Scientist: The target is Arabidopsis thaliana probable plastid-lipid-associated protein 11, chloroplastic (PAP11): CSIFANPAQRAKRKLLELISEEDRGLRTQKDPKKRDEIVNAIESMTVIGRSSITTDDSLSATWRLLWTTEKEQLFIIEKAGLFGTTAGDVLQVIDVNKRILNNVITFPPDGVFFVRSDIDIASPQRVNFRFNSAVLRGKNWELPLPPFGKGWFENVYMDGEIRVAKDIRGDYLIVDRAPYNWTESFV

The starting antibody Fv, numbered sequentially along each chain, is: VH: QVQLQESGPGLVKPSQTLSLTCTVSGYTFTSYYIHWVRQAPGQGLEWMGSINPSGGSTSYNQKFKDRLTISKDTSKNQVVLTMTNMDPVDTATYYCARDSGYDIFYYGMDVWGHGTLVTVSS VL: DIVMTQTPLSLPVTPGEPASISCRASQSVSSYLAWYQQKPGQAPRLLIYDASNRATGIPPRFSGSGYGTDFTLTINNIESEDAAYYFCQQYDNWPYTFGEGTKVEIK

Predicted complex (target, then binder):
């Protein structure tokens, strides 16, 4: 039992508090001061996570979006209501041993946007990815979309609860380990 | 027609602060990242940093981290480069350029401004 | 920083013939490499991205190849308008960095 949070736990708590009311990043898009506070907190996590290996087997998980600056994801989340639905959990499903990453945006009760990717470990903190296929699926239908694109992200901090990453364009991603496993078999 | 145009002073004295403005037109300002790249006379290109105009997220070349700020003014379709403590070695043509990327991907800088020469001299 | 080394720095060419410019990275950049053309007094023009994909409006005589550390820009059937400086740029890691440039000039 610890009476005092160590500096790493204090930095992590501050980051999670800063992002907790930001609607996964939608509010932050309109608040440069708040964005700068979160980015400064991410830089603290980067220093703490420096030298760690964030691409070992512990990266394999269902990760759930807490906060991002990535405009494409935020646009989809924000505009889901125009199509009669609300964006549910936004996920990254990673299996390092099978070398796959699946990006998932859920639209309850039956909708999903699902992107399959190959990955490779480029360094102790960097993952390269290449999209293989994309699917938009509803209750009784499925529309395959052409795959395209590739990139990388670096996990600058990772522990048993959260992962903090930045990508090739300088966007940030903060995710936690979902309390469930997501599988493609929801067809 | 997509256009980017740099504007600002052509001459700056050592130790002063440079402010350059990139004004864009012909496309939705918030849809594409803007980069700043400079080129000293007779020299190659040097990437300085970038901004996502949708949320103002920035990335900087660490070489400039203590004196460079990239900001935006959405109402004017402008990105602003501010660099403090200018030195004669910073004499260069400064370009803004649009990122042609899709989603989180970078596909190069497909549209560039004409560039503005900034001379740092007493 | 990833250092991009171009060879040659000057390349005299004969119209109608192919020319090649090499770009070597100091560490692997995978396929995250672009090529630009710059004529005197002008801004750079994007030719190739992702090592081998032509940008919009670029004639098919320009092609790129390579992976990892060694990349090549090939200009088939050189035309007089191709006289320019050519730069590679890696975007695998920050900061993004450019090669020194290759001056292509007509013999």
């Amino acid at each position: 039992c610890s009476i005092f949070a160590n500096p790493a736990q204090r930095a992590k708590r501050k980051l999670l508090e800063l992002i907790s009311e930001e609607d996964r990043g939608l509010r932050t898009q309109k608040d440069p001061k708040k964005r700068d506070e979160i980015v400064n907190a991410i830089e603290s996590m980067t220093v703490i996570g420096r030298s760690s290996i964030t691409t070992d087997d512990s990266l394999s998980a269902t990760w759930r979006l807490l906060w991002t600056t990535e405009k494409e994801q935020l646009f989809i989340i924000e505009k889901a209501g125009l199509f009669g639905t609300t964006a549910g959990d936004v996920l990254q499903v990673i299996d390092v041993n099978k070398r796959i990453l699946n990006n998932v945006i859920t639209f309850p009760p039956d909708g999903v946007f699902f992107v399959r990717s190959d990955i490779d470990i480029a360094s102790p903190q960097r993952v390269n990815f290449r999209f293989n296929s994309a699917v938009l699926r509803g209750k009784n239908w499925e529309l395959p979309l052409p795959p395209f694109g590739k990139g990388w992200f670096e996990n600058v901090y990772m522990d048993g609860e959260i992962r903090v990453a930045k990508d090739i364009r300088g966007d940030y991603l903060i995710v936690d380990r979902a309390p469930y496993n997501w599988t493609e078999s929801f067809v | 027609q997509v256009q980017l145009q740099e504007s600002g002073p052509g001459l700056v004295k050592p130790s002063q602060t440079l402010s350059l403005t990139c004004t864009v037109s012909g496309y939705t300002f918030t849809s594409y990242y803007i980069h700043w790249v400079r080129q000293a006379p007779g020299q190659g290109l040097e990437w300085m940093g970038s901004i996502n105009p949708s949320g103002g997220s920035t990335s900087y070349n660490q070489k400039f981290k203590d004196r460079l700020t990239i900001s935006k003014d959405t109402s004017k379709n402008q990105v602003v480069l501010t660099m403090t403590n200018m030195d004669p070695v910073d004499t260069a043509t400064y370009y803004c350029a649009r990122d042609s990327g899709y989603d989180i991907f970078y596909y190069g800088m497909d549209v560039w401004g004409h560039g503005t020469l900034v001379t740092v001299s007493s | 920083d990833i250092v991009m080394t171009q060879t040659p720095l000057s390349l005299p060419v004969t119209p109608g013939e192919p020319a090649s410019i090499s770009c070597r990275a100091s560490q692997s950049v995978s396929s995250y490499l672009a090529w630009y053309q710059q004529k005197p007094g002008q801004a750079p023009r994007l030719l190739i991205y992702d090592a081998s994909n032509r940008a919009t409006g670029i004639p098919p005589r320009f092609s790129g190849s390579g992976y990892g550390t060694d990349f090549t820009l090939t200009i088939n059937n050189i035309e007089s308008e191709d006289a320019a400086y050519y730069f590679c740029q890696q975007y695998d890691n920050w900061p993004y960095t450019f090669g020194e440039g290759t001056k292509v000039e007509i013999k």

Colleague: All structures and binding effects here are computed predictions, not measurements.

Scientist: Does tryptophan in place of H:Ile104, in the heavy chain's CDR-H3, loosen the binder's hold?

Colleague: No, the predicted hold stays equally poor. Neither version has a reliable pose, so there are no contacts to compare. The starting design remains our template.

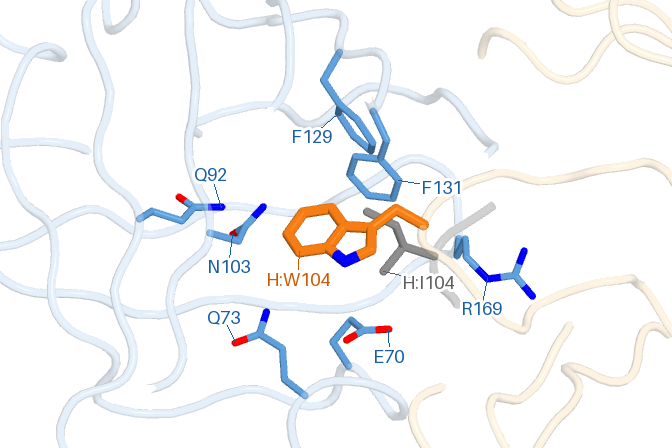
Tryptophan in place of H:Ile104 near target Glu70, Phe129 and Phe131, with the old side chain gray, the new one orange and target residues blue. The close-ups each come from a single predicted structure, whose polar contacts are dashed; the description keeps to bonds found in a majority of the models.

Scientist: Phenylalanine in place of H:Ile104: keep or toss?

Colleague: Toss; predicted binding is just as poor. This smaller aromatic ring also leaves the binder's placement uncertain.

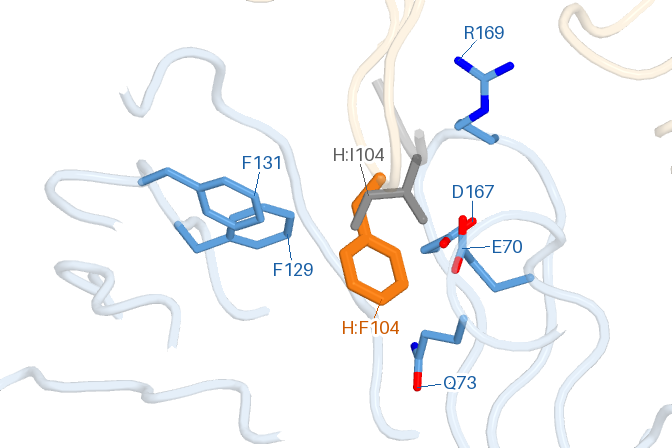
Phenylalanine in place of H:Ile104, with target Phe129, Phe131 and Asp167.

Scientist: Is it favourable to put aspartate in place of H:Ser57, in CDR-H2, and leucine in place of H:Ile104?

Colleague: It is neutral in the predictions. There is still no dependable pose, and the template stays.

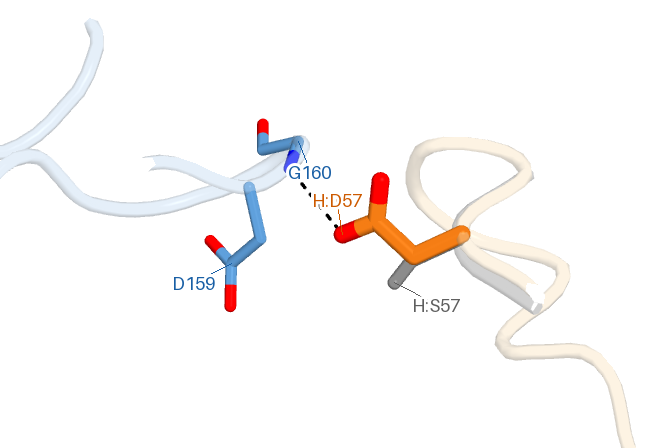
Aspartate in place of H:Ser57, with target Asp159 and Gly160 and the old binder overlaid on the new pose.

Scientist: With tyrosine in place of H:Ser57, tryptophan in place of H:Asp103 and leucine in place of H:Ile104, would binding get stronger?

Colleague: Yes, predicted binding is far stronger, and this becomes the template. A defined pose appears, with H:Tyr57 against the target's Arg35, Val39, Trp67 and Thr69; residues without a prefix are always the target's. H:Trp103 nestles among Glu70, Glu72, Gln73, Ile76, Phe113 and Phe148, and its backbone hydrogen-bonds to Glu72 and Arg169. H:Leu104 meets Phe129 and Asp167.

An aromatic ring plausibly suits that mix of greasy and acidic residues better than aspartate, which the glutamates would repel. Still, no one mutation can take the credit.

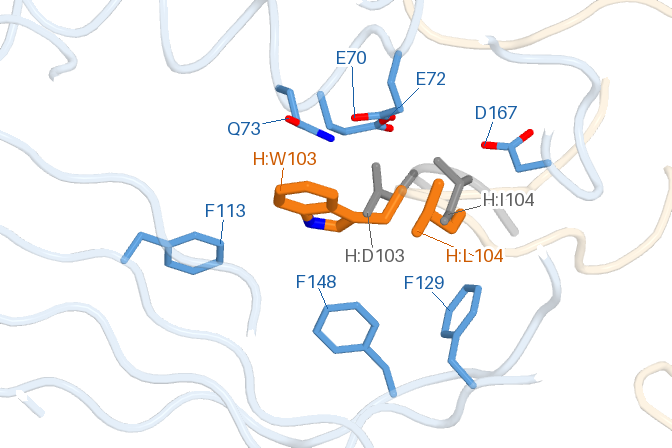
Tryptophan in place of H:Asp103 and leucine in place of H:Ile104, with target Glu72, Phe113, Phe129 and Phe148.

Scientist: Does serine in place of H:Tyr102, with aspartate in place of L:Ser31 in the light chain's CDR-L1, reduce the hold?

Colleague: No, the modelled hold is about the same, so the template stays. L:Asp31 turns a hydrogen bond to Lys150 into a salt bridge, but H:Ser102 gives up the tyrosine's packing against Glu72 and Phe148. The gain and loss may cancel.

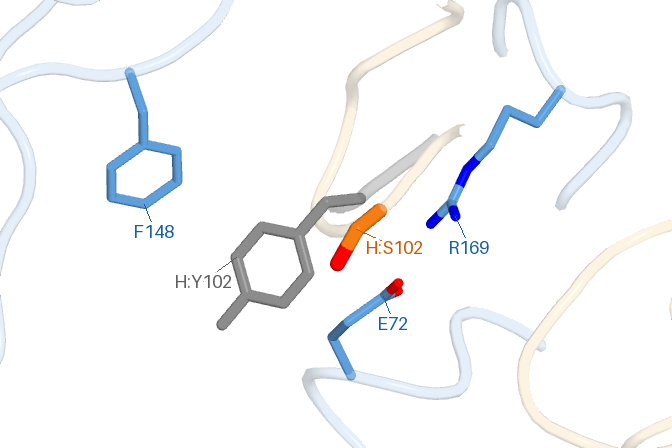
Serine in place of H:Tyr102, with target Glu72, Phe148 and Arg169.

Scientist: Serine in place of H:Gly101, tyrosine in place of H:Trp103, aspartate in place of L:Ser30 and tryptophan in place of L:Tyr32: keep or toss?

Colleague: Toss; predicted binding worsens slightly. H:Ser101 gains a hydrogen bond to Lys71, and L:Asp30 one to Asn128. However, H:Tyr103 loses contacts including Ile76 and Phe148, and L:Trp32 lacks the tyrosine's hydrogen bonds to Asn128 and the Gly151 backbone. Those losses may narrowly outweigh the gains.

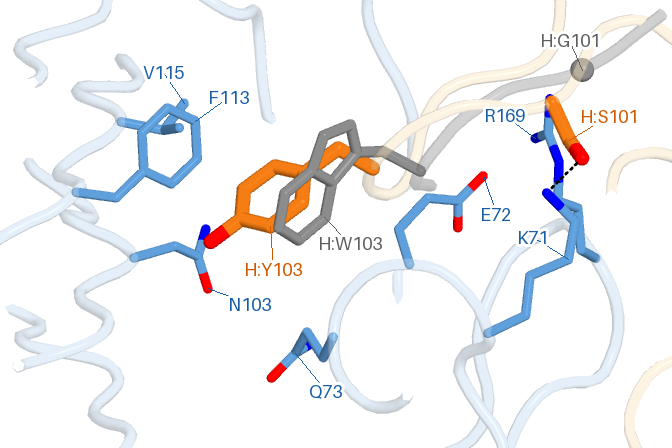
Tyrosine in place of H:Trp103 and serine in place of H:Gly101, with target Lys71, Glu72, Phe113 and Arg169.

Scientist: Take histidine in place of H:Tyr102, tyrosine in place of H:Trp103, serine in place of H:Tyr107, aspartate in place of L:Ser31 and, in CDR-L3, asparagine in place of L:Asp92. Is that favourable?

Colleague: Yes, predicted binding improves, and all five enter the template. L:Asp31 again pairs its charge with Lys150. H:Tyr103 leaves Ile76, Phe113 and Phe148 but reaches Phe131, while H:His102 keeps its predecessor's contact with Phe148. Nearby, H:Leu104 gains Phe131 and H:Tyr106 gains Ile168.

H:Ser107 sacrifices only glancing contacts, and L:Asn92 trades a salt bridge to Arg126 for a hydrogen bond, losing a backbone bond to Trp152. The loop's repacking may help, but no mutation is isolated.

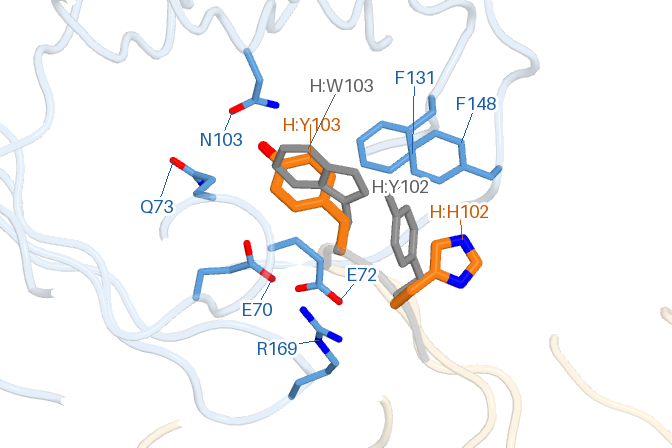
Tyrosine in place of H:Trp103 and histidine in place of H:Tyr102, with target Glu72, Phe131 and Phe148.

Scientist: With methionine in place of H:Ser50, in CDR-H2, and tryptophan in place of H:Tyr103, would binding strengthen?

Colleague: No, it is expected to weaken, so neither stays. Methionine reaches Arg169 where serine had no steady partner, and tryptophan picks up Phe113, Val115 and Phe148 while leaving Phe131. Elsewhere, H:Ser54 loses Lys71 and L:Tyr32 loses Lys150, so the added bulk may disturb the fit.

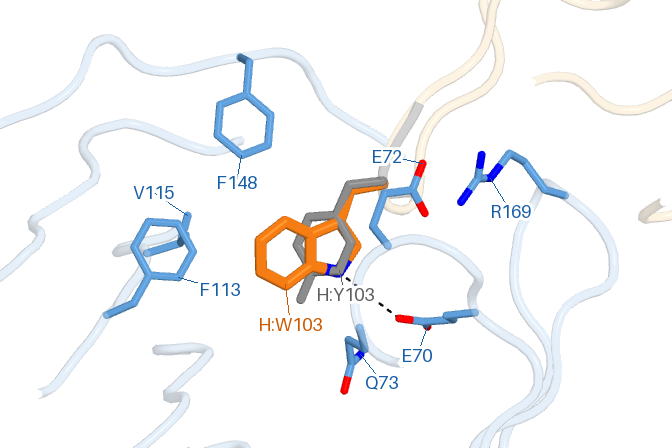
Tryptophan in place of H:Tyr103, with target Glu70, Phe113, Val115 and Phe148.

Scientist: Does the hold suffer with aspartate in place of H:Ser31 in CDR-H1, methionine in place of H:Ser50, asparagine in place of H:Ser59 and tryptophan in place of L:Tyr32?

Colleague: Yes, the predicted hold is far weaker, and the template stays. Beforehand, the H:Ser31 backbone bonds to Lys71 and L:Tyr32 bonds to Gly151. Afterwards the binder cannot be placed reliably, so contacts cannot identify the cause.

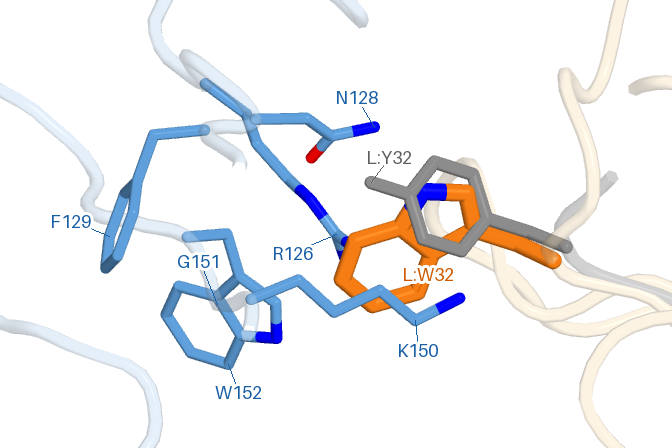
Tryptophan in place of L:Tyr32, with target Asn128, Lys150 and Trp152 and the old binder overlaid on the new pose.

Scientist: Tryptophan in place of H:Tyr103, aspartate in place of L:Ser30 and tryptophan in place of L:Tyr32: keep or toss?

Colleague: Keep; computed binding improves slightly, making this the template. H:Trp103 exchanges Glu70, Gln73 and Phe131 for the more hydrophobic set of Ile76, Phe113 and Phe148. L:Asp30 hydrogen-bonds to Asn128, which serine only brushed. L:Trp32 loses the bond to Gly151 but lays a larger ring against the same Asn128, Lys150, Gly151, Trp152 and Ile168. Any of these could contribute.

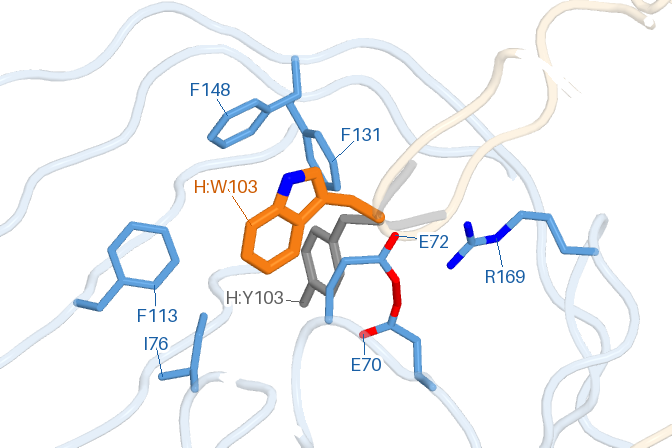
Tryptophan in place of H:Tyr103, with target Glu72, Ile76, Phe113 and Phe148.

Scientist: Is it favourable to have aspartate in place of H:His102, tyrosine in place of H:Ser107 and tyrosine in place of L:Trp32?

Colleague: No, it is predicted to be slightly unfavourable, and is dropped. Both heavy-chain positions make little or no contact before or after. L:Tyr32 recovers the Gly151 bond but loses packing against Asn128 and Lys150, which may explain the dip.

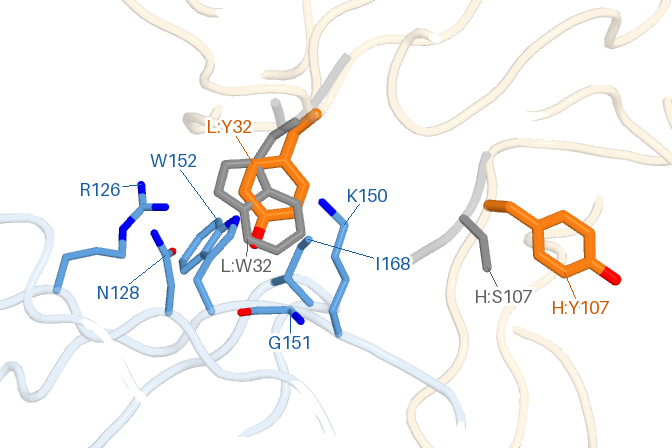
Tyrosine in place of both L:Trp32 and H:Ser107, with target Asn128, Lys150, Gly151 and Trp152.

Scientist: If the binder carried aspartate in place of H:Thr30 and asparagine in place of H:Ser59, would it bind more strongly?

Colleague: No, modelled binding stays about the same, and so does the template. H:Asp30 merely grazes Lys71, as threonine did. H:Asn59 turns a faint contact with Lys166 into a hydrogen bond, and L:Trp94 gains Lys166 and Asp167, but H:Trp103 loses Phe113, perhaps offsetting them.

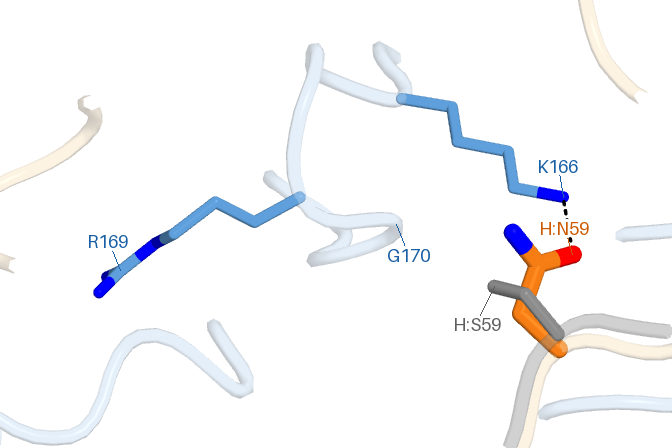
Asparagine in place of H:Ser59, with target Lys166, Arg169 and Gly170.

Scientist: Does tyrosine in place of both H:Trp103 and L:Trp32 reduce the hold?

Colleague: Yes, the predicted hold is reduced, so both tryptophans stay. H:Tyr103 swaps Ile76 and Phe113 for Glu70 and Phe131. L:Tyr32 hydrogen-bonds to Asn128 and Gly151 but stops packing against Asn128. Broad ring contact may be worth more here than extra hydrogen bonds.

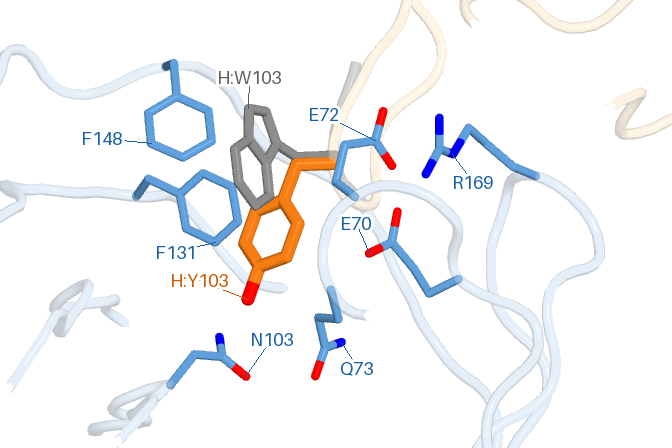
Tyrosine in place of H:Trp103, with target Glu70, Glu72, Phe131 and Phe148.

Scientist: Aspartate in place of H:Ser31 and tyrosine in place of H:Trp103: keep or toss?

Colleague: Either; predicted binding hardly changes, and the template stays. H:Asp31 keeps the Lys71 bond, which uses the binder's backbone. H:Tyr103 loses Ile76, Phe113 and the backbone bond to Glu72, but gains Gln73 and Phe131. That tolerance hints that losing L:Trp32 mattered in the previous step.

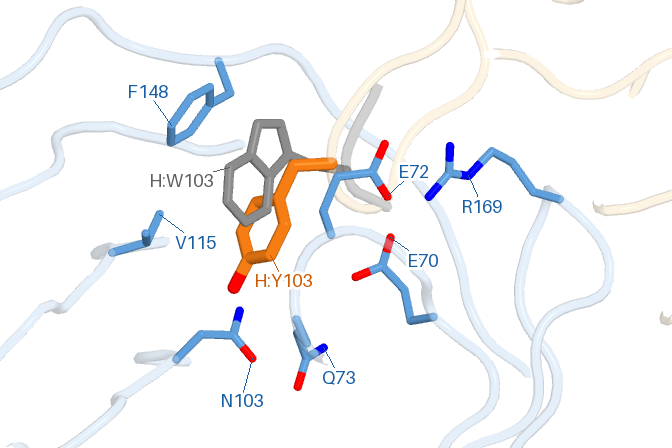
Tyrosine in place of H:Trp103, with target Glu72, Gln73 and Phe148.

Scientist: Are asparagine in place of H:Ser59, serine in place of H:Gly101 and tyrosine in place of H:Trp103 favourable together?

Colleague: They are predicted to be neutral, and are not adopted. H:Asn59 bonds to Lys166 and H:Ser101 rests against Arg169, both previously faint contacts. These may compensate for H:Tyr103 leaving Ile76, Phe113 and Phe148.

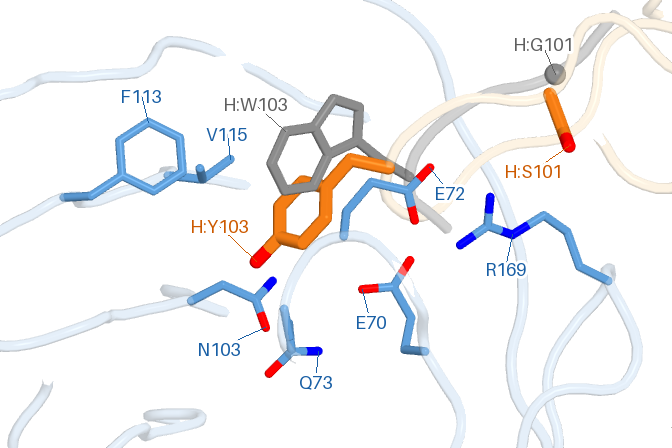
Tyrosine in place of H:Trp103 and serine in place of H:Gly101, with target Glu70, Glu72, Gln73 and Arg169.

Scientist: Which design comes out best?

Colleague: The template from step ten, with a confidently modelled interface and far better predicted binding than the start. Its new residues are H:Tyr57, H:His102, H:Trp103, H:Leu104, H:Ser107, L:Asp30, L:Asp31, L:Trp32 and L:Asn92.

Its sequence is: VH: QVQLQESGPGLVKPSQTLSLTCTVSGYTFTSYYIHWVRQAPGQGLEWMGSINPSGGYTSYNQKFKDRLTISKDTSKNQVVLTMTNMDPVDTATYYCARDSGHWLFYSGMDVWGHGTLVTVSS VL: DIVMTQTPLSLPVTPGEPASISCRASQSVDDWLAWYQQKPGQAPRLLIYDASNRATGIPPRFSGSGYGTDFTLTINNIESEDAAYYFCQQYNNWPYTFGEGTKVEIK

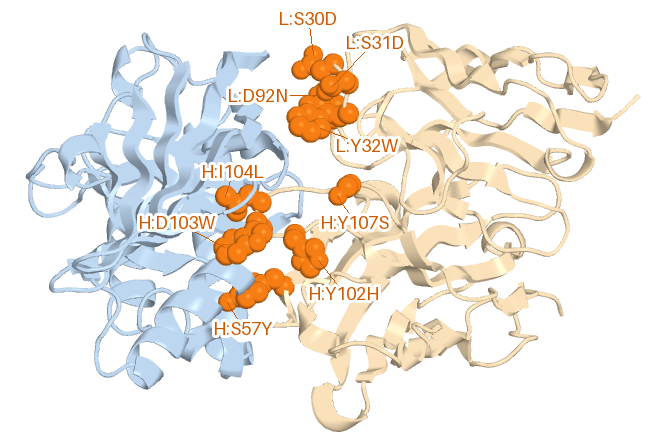
The whole final complex, with the target pale blue, the binder pale orange and side chains that differ from the start as orange spheres.

Scientist: So what does this target want from a binder?

Colleague: The predictions favour an aromatic, hydrophobic CDR-H3. That means tryptophan or tyrosine at H:103 beside Glu72, leucine at H:104 against Phe129 and Phe131, and the unchanged H:Phe105 against Phe131 and Phe148. In CDR-H2, they favour tyrosine at H:57 against Arg35, Val39 and Trp67. The largest gain comes when H:57, H:103 and H:104 change together.

On the light chain, they favour aspartate at L:31 facing Lys150, hydrogen-bonding groups at L:30 and L:92 for Asn128 and Arg126, and a broad ring at L:32 against Trp152 and Ile168. These preferences all come from combined mutations, and tryptophan at L:32 also appears in designs that fare worse.

They argue against keeping aspartate at H:103 or relying on a larger H:104 alone. Methionine at H:50 is also suspect, since both designs carrying it are predicted to bind more weakly.